Client: The target is large ribosomal subunit protein uL10 from Candidatus Dependentiae, possibly just one domain of it.

Target sequence: MNRQEKQLIIDHIKNEFEDSNSSFIVGMQGLTVDSVQQLRKSLRAEGAKLKVAKNTLLKRATQDLNLAIDIAPYFKQQIAVVFAKDNASEIAKIISKASKENKNLTLVAGTIDNKVINKPQIEFLASLPSKDVLRAQVIGTIQAPITGLATVLNQTILKLLFALKQIAEKQEE

Starting minibinder: ESELIRQYKEVLKQAYEYERQLKRQIAESSSEKEIKMLRMQLDPVGLIIIMGEGALKKQIAREAQ

Co-folded model of the target and the binder:
């Protein structure tokens, strides 16, 4: 692969990062073609794309975007990026579940709004309630004053954030 | 400014304060086990801040139209 072809691939990866609200970097060493296609199908059903990338080209693209993602431990693995729009929690659930069911799928890192998120943060994102559960919690939570939140646990703060996002989405209708 | 923007700002204010408290506790601790537990709490707070800042910015832009 010549320099010109590598730069085109790097530019496409950079554009995908910029066009997406969130992304997830996964290692796929040892996954069968069938397993990869099943993962692609699940992700496409939620509007996400999976793109296989060479480690050196992905490293270059993330460096150009000032994303501090360390892929050195995964240098020998086949690496892919999942690009997601507005449903990062649902995509995180799909990837987390697939990783737990298949040891050959490893979660490396991700991004939300061009900021790096680590594996524990992605697992926390995957643990979030469904939209229906969040909607029920919004009704009970938003009707109360938001005071004393300095002592509120992380899950409570995140539920309030998602509740506010649901209200904002309804105002657009 | 709308009530929704005000509520985003309040949620973020609480998240920043909690992050500050966790960082202070980490700096004051000499126990590797306690530091590890505190860093585990810091990861979700970091995610909340990232997502909240993005949501606030998006809402401000939406209301400026």
């Amino acid at each position: 692969m010549n320099r010109q072809e590598k730069q085109l691939i790097i530019d496409h990866i950079k554009n995908e990062f910029e066009d997406s609200n969130s992304s997830f970097i996964v290692g796929m060493q040892g996954l069968t073609v069938d397993s990869v296609q099943q993962l692609r199908k699940s992700l496409r059903a939620e509007g996400a794309k999976l793109k296989v990338a060479k480690n050196t080209l992905l490293k270059r693209a993330t460096q150009d975007l000032n994303l501090a993602i360390d892929i050195a431990p995964y240098f020998k693995q086949q690496i892919a990026v999942v690009f997601a729009k507005d449903n990062a929690s649902e995509i995180a659930k799909i990837i987390s579940k697939a990783s737990k069911e298949n040891k050959n799928l490893t979660l490396v890192a991700g991004t939300i709004d061009n900021k790096v998120i680590n594996k524990p943060q992605i697992e926390f994102l995957a643990s979030l309630p469904s939209k229906d559960v969040l909607r029920a919690q919004v009704i009970g939570t938003i009707q109360a004053p938001i005071t004393g939140l300095a002592t509120v646990l992380n899950q409570t703060i995140l539920k309030l954030l998602f509740a506010l996002k649901q209200i904002a989405e309804k105002q657009e209708e | 400014e709308s009530e929704l923007i005000r509520q985003y700002k309040e949620v973020l204010k609480q998240a920043y304060e909690y992050e500050r408290q966790l960082k202070r506790q980490i700096a004051e601790s000499s126990s590797e086990k306690e530091i590890k537990m505190l860093r585990m709490q810091l990861d979700p707070v970091g995610l909340i801040i990232i997502m909240g800042e993005g949501a606030l910015k998006k809402q401000i832009a939406r209301e400026a139209q």

Consultant: All structures and outcomes here are computed, not measured, with each effect drawn from comparing predicted interfaces.

Client: How do Y to M at position 8 and P to A at position 44 affect the binder?

Consultant: In the starting design, our template, Y8 lies against target L161, L164 and K165, hydrogen bonding to the backbone of the latter two. P44 meets target F124 and N154. The candidate probably underperforms the template. The binder shifts, M8 reaches only target I167, and A44 keeps only F124. Losing the tyrosine's hydrogen bonds may contribute.

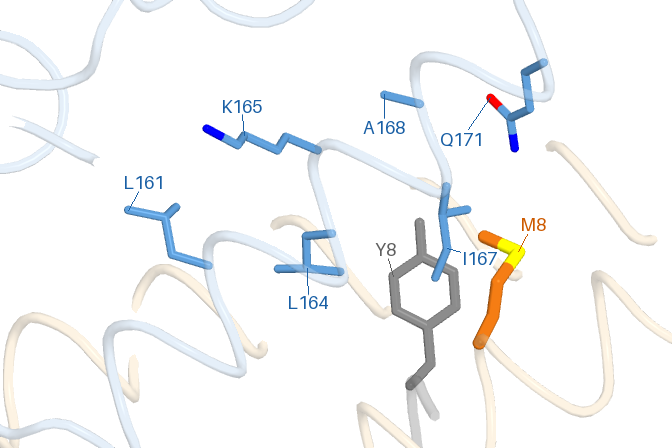
Y to M at binder position 8 near target L161, L164, K165 and I167, with the old side chain gray, the new one orange and target residues blue. Dashes in these pictures mark polar contacts in a single prediction; the description keeps to bonds found in a majority of the models.

Client: What is the outcome of D to V at position 43 with R to V at position 62?

Consultant: D43 hydrogen bonds to target N118 and Q121 and touches P120, while R62 forms a salt bridge with target E172. Binding is predicted to be impaired. V43 rests on P120 and Q121, and V62 only grazes E172. Valine's side chain offers neither charge nor hydrogen bonds, which may explain the loss.

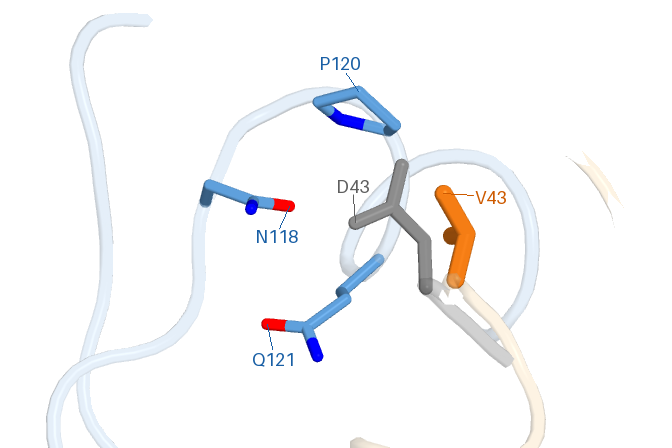
D to V at position 43, beside target N118, P120 and Q121.

Client: Would L to I at position 4 and I to M at position 48 make the binder better?

Consultant: L4 touches target L164 and A168, and I48 touches target N154, I157 and L158. Probably not; predicted binding looks unchanged. I4 moves to target Q171, while M48 meets target I157, L160 and L161. Both stay hydrophobic, apparently trading comparable contacts.

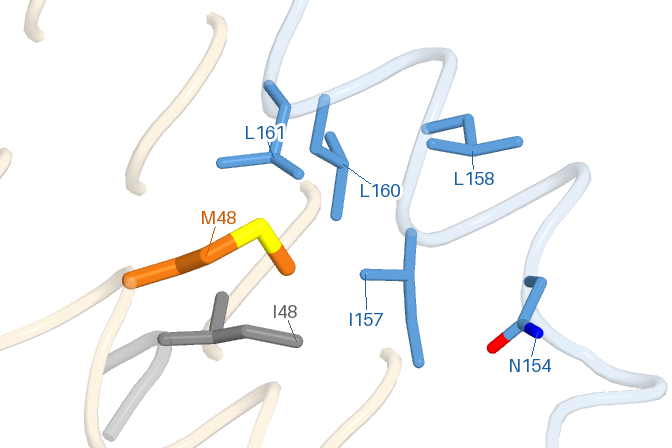
I to M at position 48, among target N154, I157, L158, L160 and L161.

Client: Evaluate Q to F at position 7 with L to V at position 47.

Consultant: Q7 contacts target I146 and L164, and L47 nestles against target Q121, F124 and L125. This probably does worse than the template. No reliable binding arrangement emerges, so contacts cannot explain it, though valine may be too short to replace leucine.

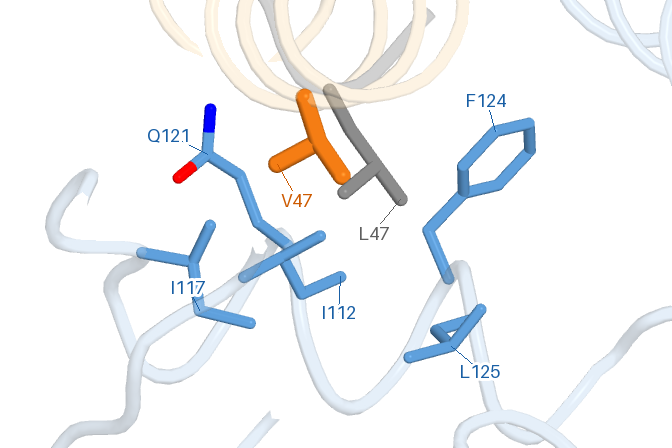
L to V at position 47, overlaid on the template's pose near target Q121, F124 and L125.

Client: Characterise V to A at position 11 with Q to F at position 14.

Consultant: V11 skims target I157, L160 and L164. Q14 touches target L149 and A150, hydrogen bonding to the A150 backbone. Predicted binding is essentially unchanged. The binder shifts, placing A11 against target L161 and F162, and F14 against target K165. New packing may offset the grip that binder L4 and Q7 lose on L164.

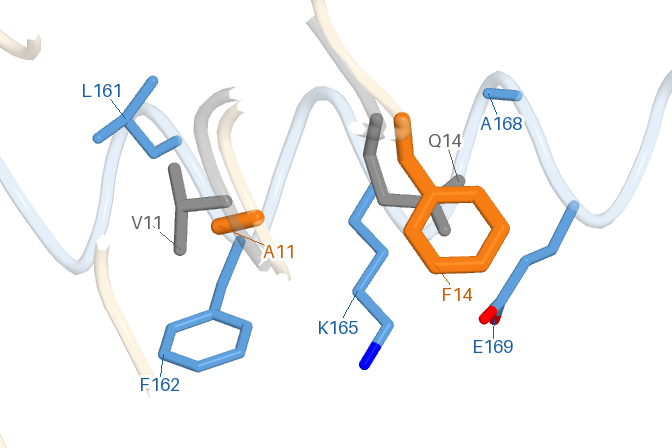
V to A at position 11 and Q to F at position 14 near target L161, F162 and K165, with the old binder overlaid on the new pose.

Client: Would Q to N at position 7 and L to Y at position 47 help?

Consultant: Again Q7 starts against target I146 and L164, and L47 against target Q121, F124 and L125. Probably not; the prediction is far worse. The binder finds no dependable placement. Tyrosine might crowd the leucine's site, but the mutation at 7 could also be responsible.

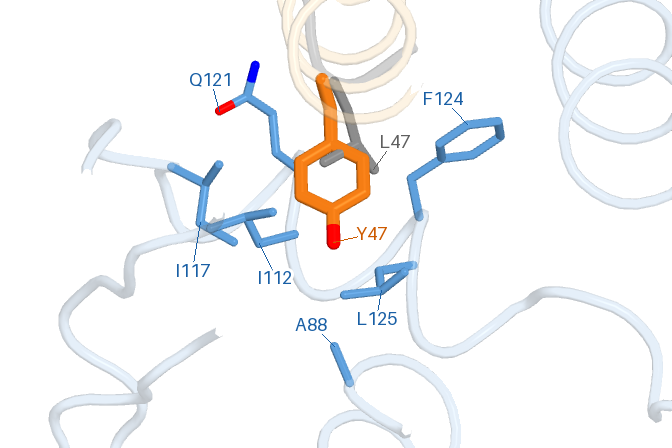
L to Y at position 47, overlaid on the template's pose near target I112, Q121, F124 and L125.

Client: How does Q to H at position 14 compare on its own?

Consultant: Q14 has its contacts with target L149 and A150, including the backbone hydrogen bond. The candidate probably matches the template. H14 merely brushes target I157, and binder Y8 and A55 let go of target K165, suggesting these contacts are dispensable.

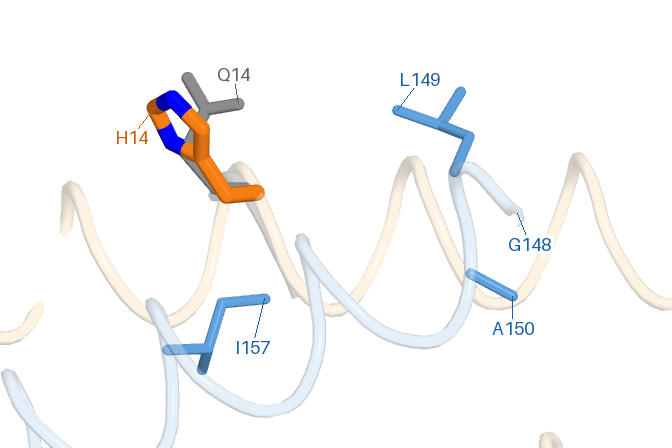
Q to H at position 14, near target L149, A150 and I157.

Client: What comes of Q to H at position 14 together with P to Q at position 44?

Consultant: Q14 sits by target L149 and A150, and P44 by target F124 and N154. Binding is predicted to improve, and this becomes the template. H14 touches A150 and Q44 touches F124. Since histidine alone was neutral, glutamine probably makes the difference, alone or in combination, although these contacts do not show why.

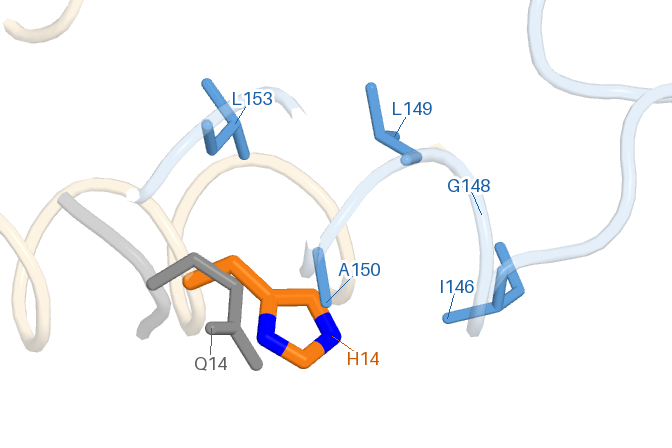
Q to H at position 14, near target I146, L149 and A150.

Client: Would Y to F at position 18 and I to K at position 48 be an improvement?

Consultant: In this template, Y18 touches target N154 and I157, and I48 touches I157. Probably not; predicted binding looks worse. F18 keeps N154, while K48 spans target F124, N154, I157 and L158 and hydrogen bonds to the N154 backbone. Placing a charge among hydrophobic residues may outweigh the added contacts, or the lost tyrosine hydroxyl may matter.

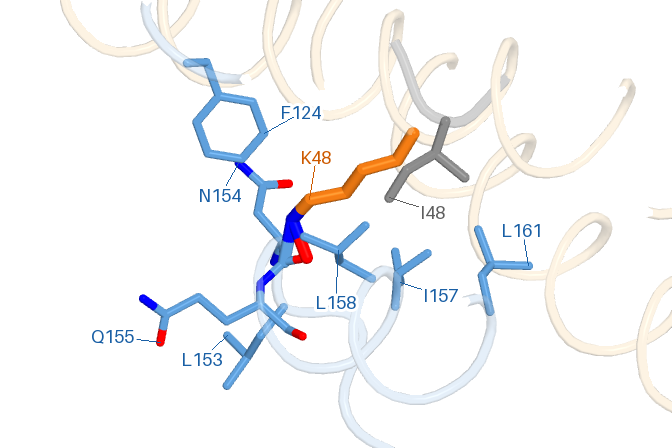
I to K at position 48, among target F124, N154, I157 and L158.

Client: Assess D to E at position 43 with L to K at position 47.

Consultant: D43 makes a backbone hydrogen bond with target Q121, and L47 fits against target Q121, F124 and L125. The candidate probably falls far below the template. Its position on the target is unresolved. Lysine plausibly suits that greasy patch poorly, though its effect is not isolated.

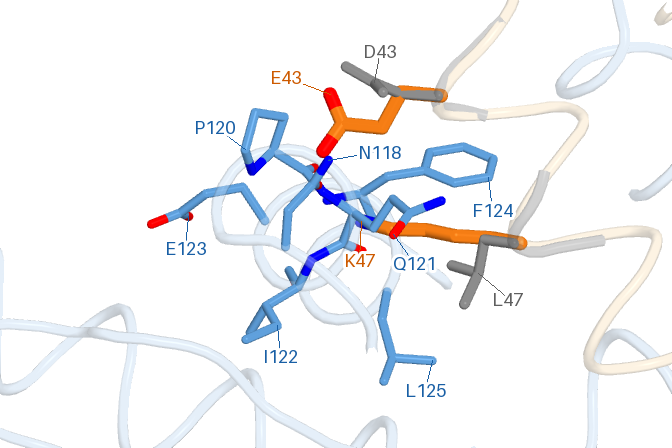
L to K at position 47 and D to E at position 43, overlaid on the template's pose near target N118, Q121, F124 and L125.

Client: What happens with E to F at position 10 and G to I at position 52?

Consultant: E10 touches target I146, while G52 has no lasting contact. Weaker binding is predicted. The binder shifts, with F10 meeting target I142 and A168, I52 meeting target R135, and binder I48 leaving target I157. The added bulk may favor a poorer fit.

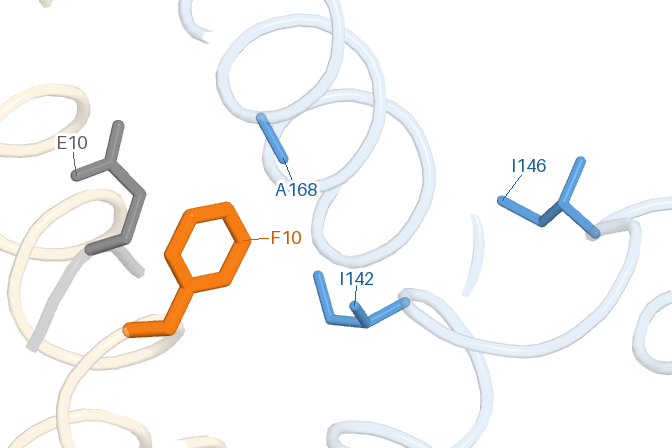
E to F at position 10, near target I142, I146 and A168.

Client: Would V to M at position 45 and L to H at position 47 improve things?

Consultant: V45 only brushes target I157, whereas L47 rests on target Q121, F124 and L125. Probably not; the prediction looks much worse. No trustworthy pose appears. Histidine's polar ring may be a poor substitute for leucine, though methionine could contribute.

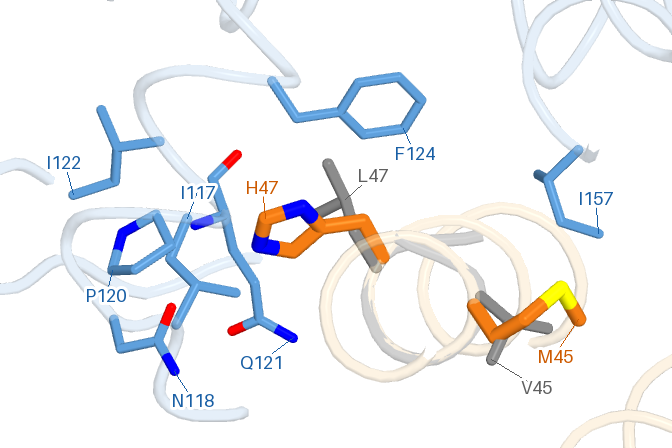
L to H at position 47 and V to M at position 45, overlaid on the template's pose near target Q121, F124 and I157.

Client: How does K to R at position 58 fare?

Consultant: K58 makes only glancing contact with target N21 and D113. The candidate probably outperforms the template, and replaces it. R58 forms a salt bridge with D113, and binder V11 gains target L160. Arginine's longer reach and broad charged group likely help, despite the similarly charged target K165 nearby.

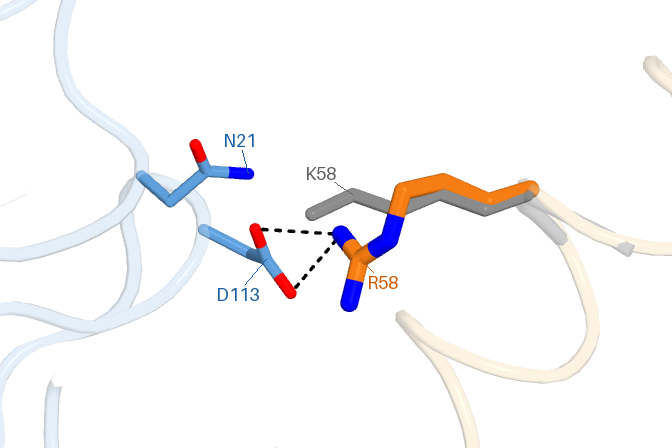
K to R at position 58 near target N21 and D113, with the old binder overlaid on the new pose.

Client: Characterise H to F at position 14 with E to D at position 53.

Consultant: H14 now touches target I146, and E53 pairs with target K115. Binding is expected to stay about the same. The binder shifts and F14 meets target T156 and L160. D53 preserves the salt bridge, suggesting either acid can serve.

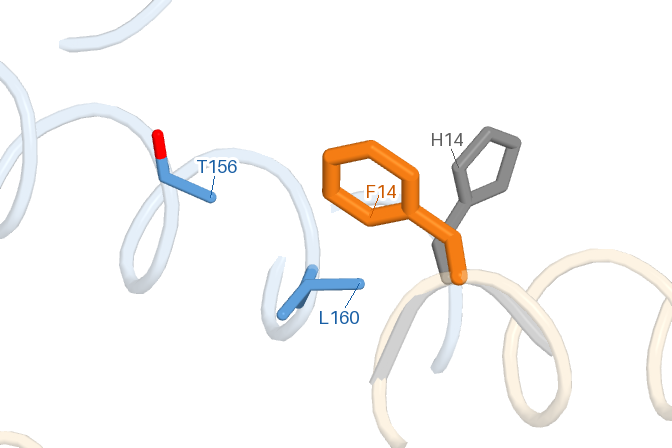
H to F at position 14 near target T156 and L160, with the old binder overlaid on the new pose.

Client: Would L to K at position 47 and Q to F at position 59 make it better?

Consultant: L47 sits against target Q121, F124 and L125, while Q59 skims target A168 and Q171. Probably not; predicted binding looks far worse. There is no credible pose to inspect. Every candidate replacing L47 has this problem, which implicates the leucine, although each carries another mutation.

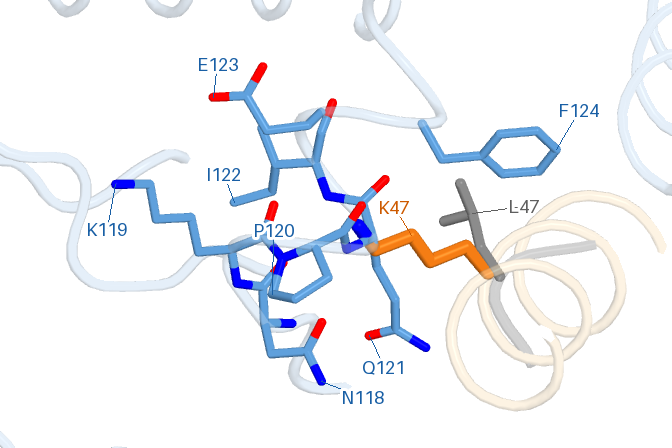
L to K at position 47, overlaid on the template's pose near target P120, Q121 and F124.

Client: Evaluate V to A at position 11 with R to N at position 58.

Consultant: V11 contacts target L160, and R58 bridges to target D113 near K165. This candidate is predicted to underperform the template. A11 scarcely reaches L160, and N58 has no stable partner. The lost salt bridge is a likely cause, since A11 appeared earlier in a neutral pair.

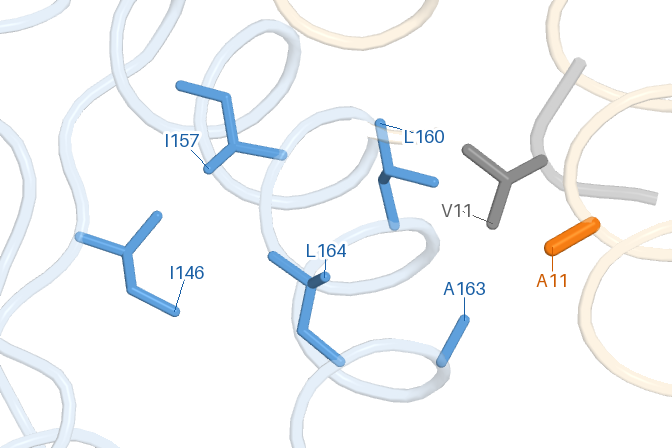
V to A at position 11, near target I157, L160 and L164.

Client: What results from Y to K at position 18 and Q to I at position 44?

Consultant: Y18 touches target N154. Q44 lies against target F124 and N154, and in this template hydrogen bonds to N154. Severely impaired binding is predicted. The binder adopts a different pose, with K18 making no consistent contact and I44 keeping only F124. Both positions lose N154, which may have helped orient the binder.

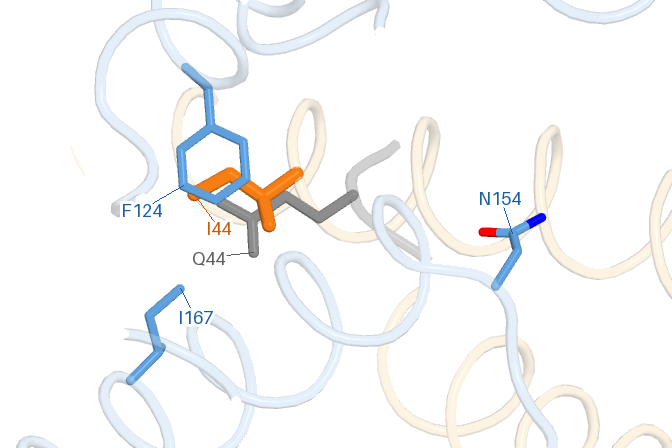
Q to I at position 44, with target F124, N154 and I167.

Client: Would Y to W at position 8 and M to S at position 51 help?

Consultant: Y8 contacts target L161 and L164, hydrogen bonding to the L164 backbone. M51 lies against target I112 and L125. Probably not; the prediction is much poorer. W8 keeps L164 without the hydrogen bond, and S51 hardly reaches target I112 and D113. Serine likely leaves a hydrophobic gap, and tryptophan may fit less well.

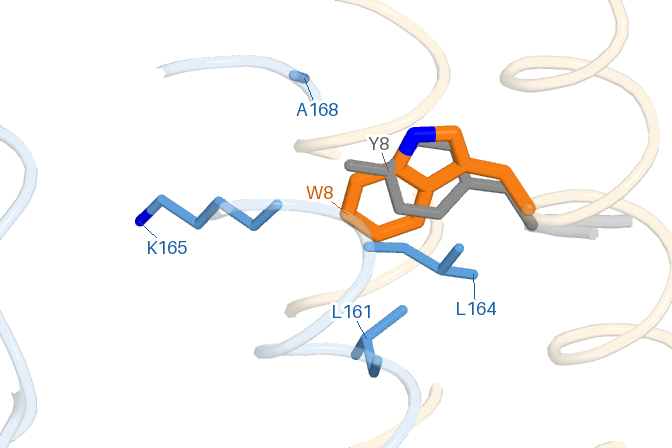
Y to W at position 8, near target L161, L164, K165 and A168.

Client: How do L to I at position 4 and D to Y at position 43 compare?

Consultant: L4 touches target L164 and A168, and D43 hydrogen bonds to target N118 and, through the backbone, Q121. The candidate probably outperforms the template, and takes its place. I4 meets target A168 and Q171. Y43 covers target N118, P120 and Q121 while keeping the backbone bond, and binder M40 gains P120. The ring's broad packing may explain this, though neither mutation is tested alone.

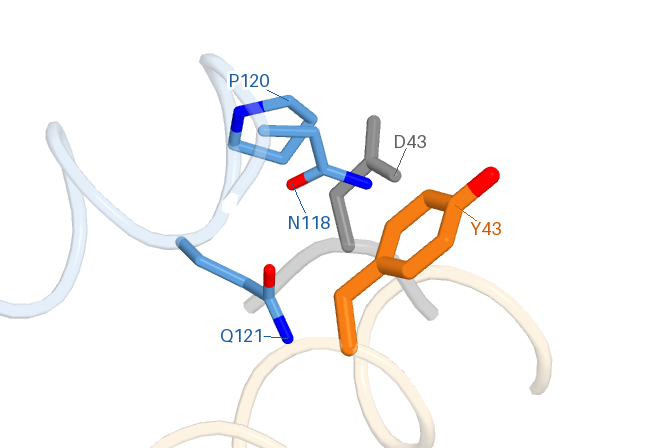
D to Y at position 43, beside target N118, P120 and Q121.

Client: Which design is best overall?

Consultant: That last one, which is predicted to bind far better than the start, with a confidently modelled interface. It carries L to I at position 4, Q to H at 14, D to Y at 43, P to Q at 44 and K to R at 58.

Final sequence: ESEIIRQYKEVLKHAYEYERQLKRQIAESSSEKEIKMLRMQLYQVGLIIIMGEGALKRQIAREAQ

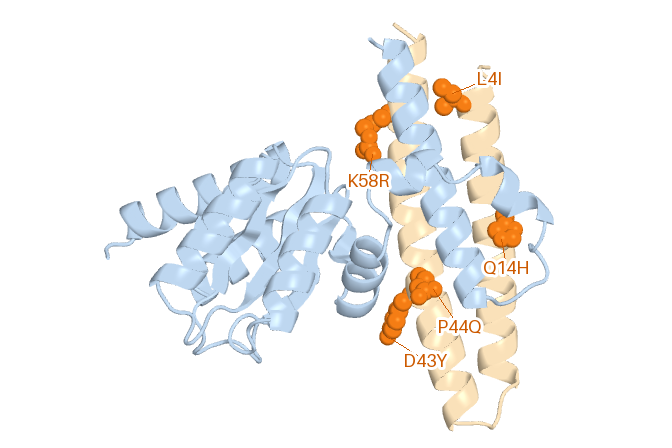
The whole final complex, with the target pale blue, the binder pale orange and side chains that differ from the start as orange spheres.

Client: What does this target want from a binder?

Consultant: The predictions favor a hydrophobic center on the binder's second helix. That means leucine at 47 against target Q121, F124 and L125, a nonpolar residue at 48 against target I157, and methionine at 51 against target I112, L125 and F162. Beside these, they favor tyrosine at 43 over target P120, and glutamines at 41 and 44 hydrogen bonding to target N154.

Complementary charges line the edge, with an acid at 53 for target K115 and arginines at 58 and 62 for target D113 and E172. On the first helix, tyrosine at 8 suits target L161 and L164, while position 14 tolerates several side chains.

The predictions argue against replacing L47, putting lysine at 48, shrinking M51, adding bulk at both 10 and 52, or giving up the salt bridges and the contacts with target N154. Most of these lessons come from paired mutations, so individual contributions remain inferences.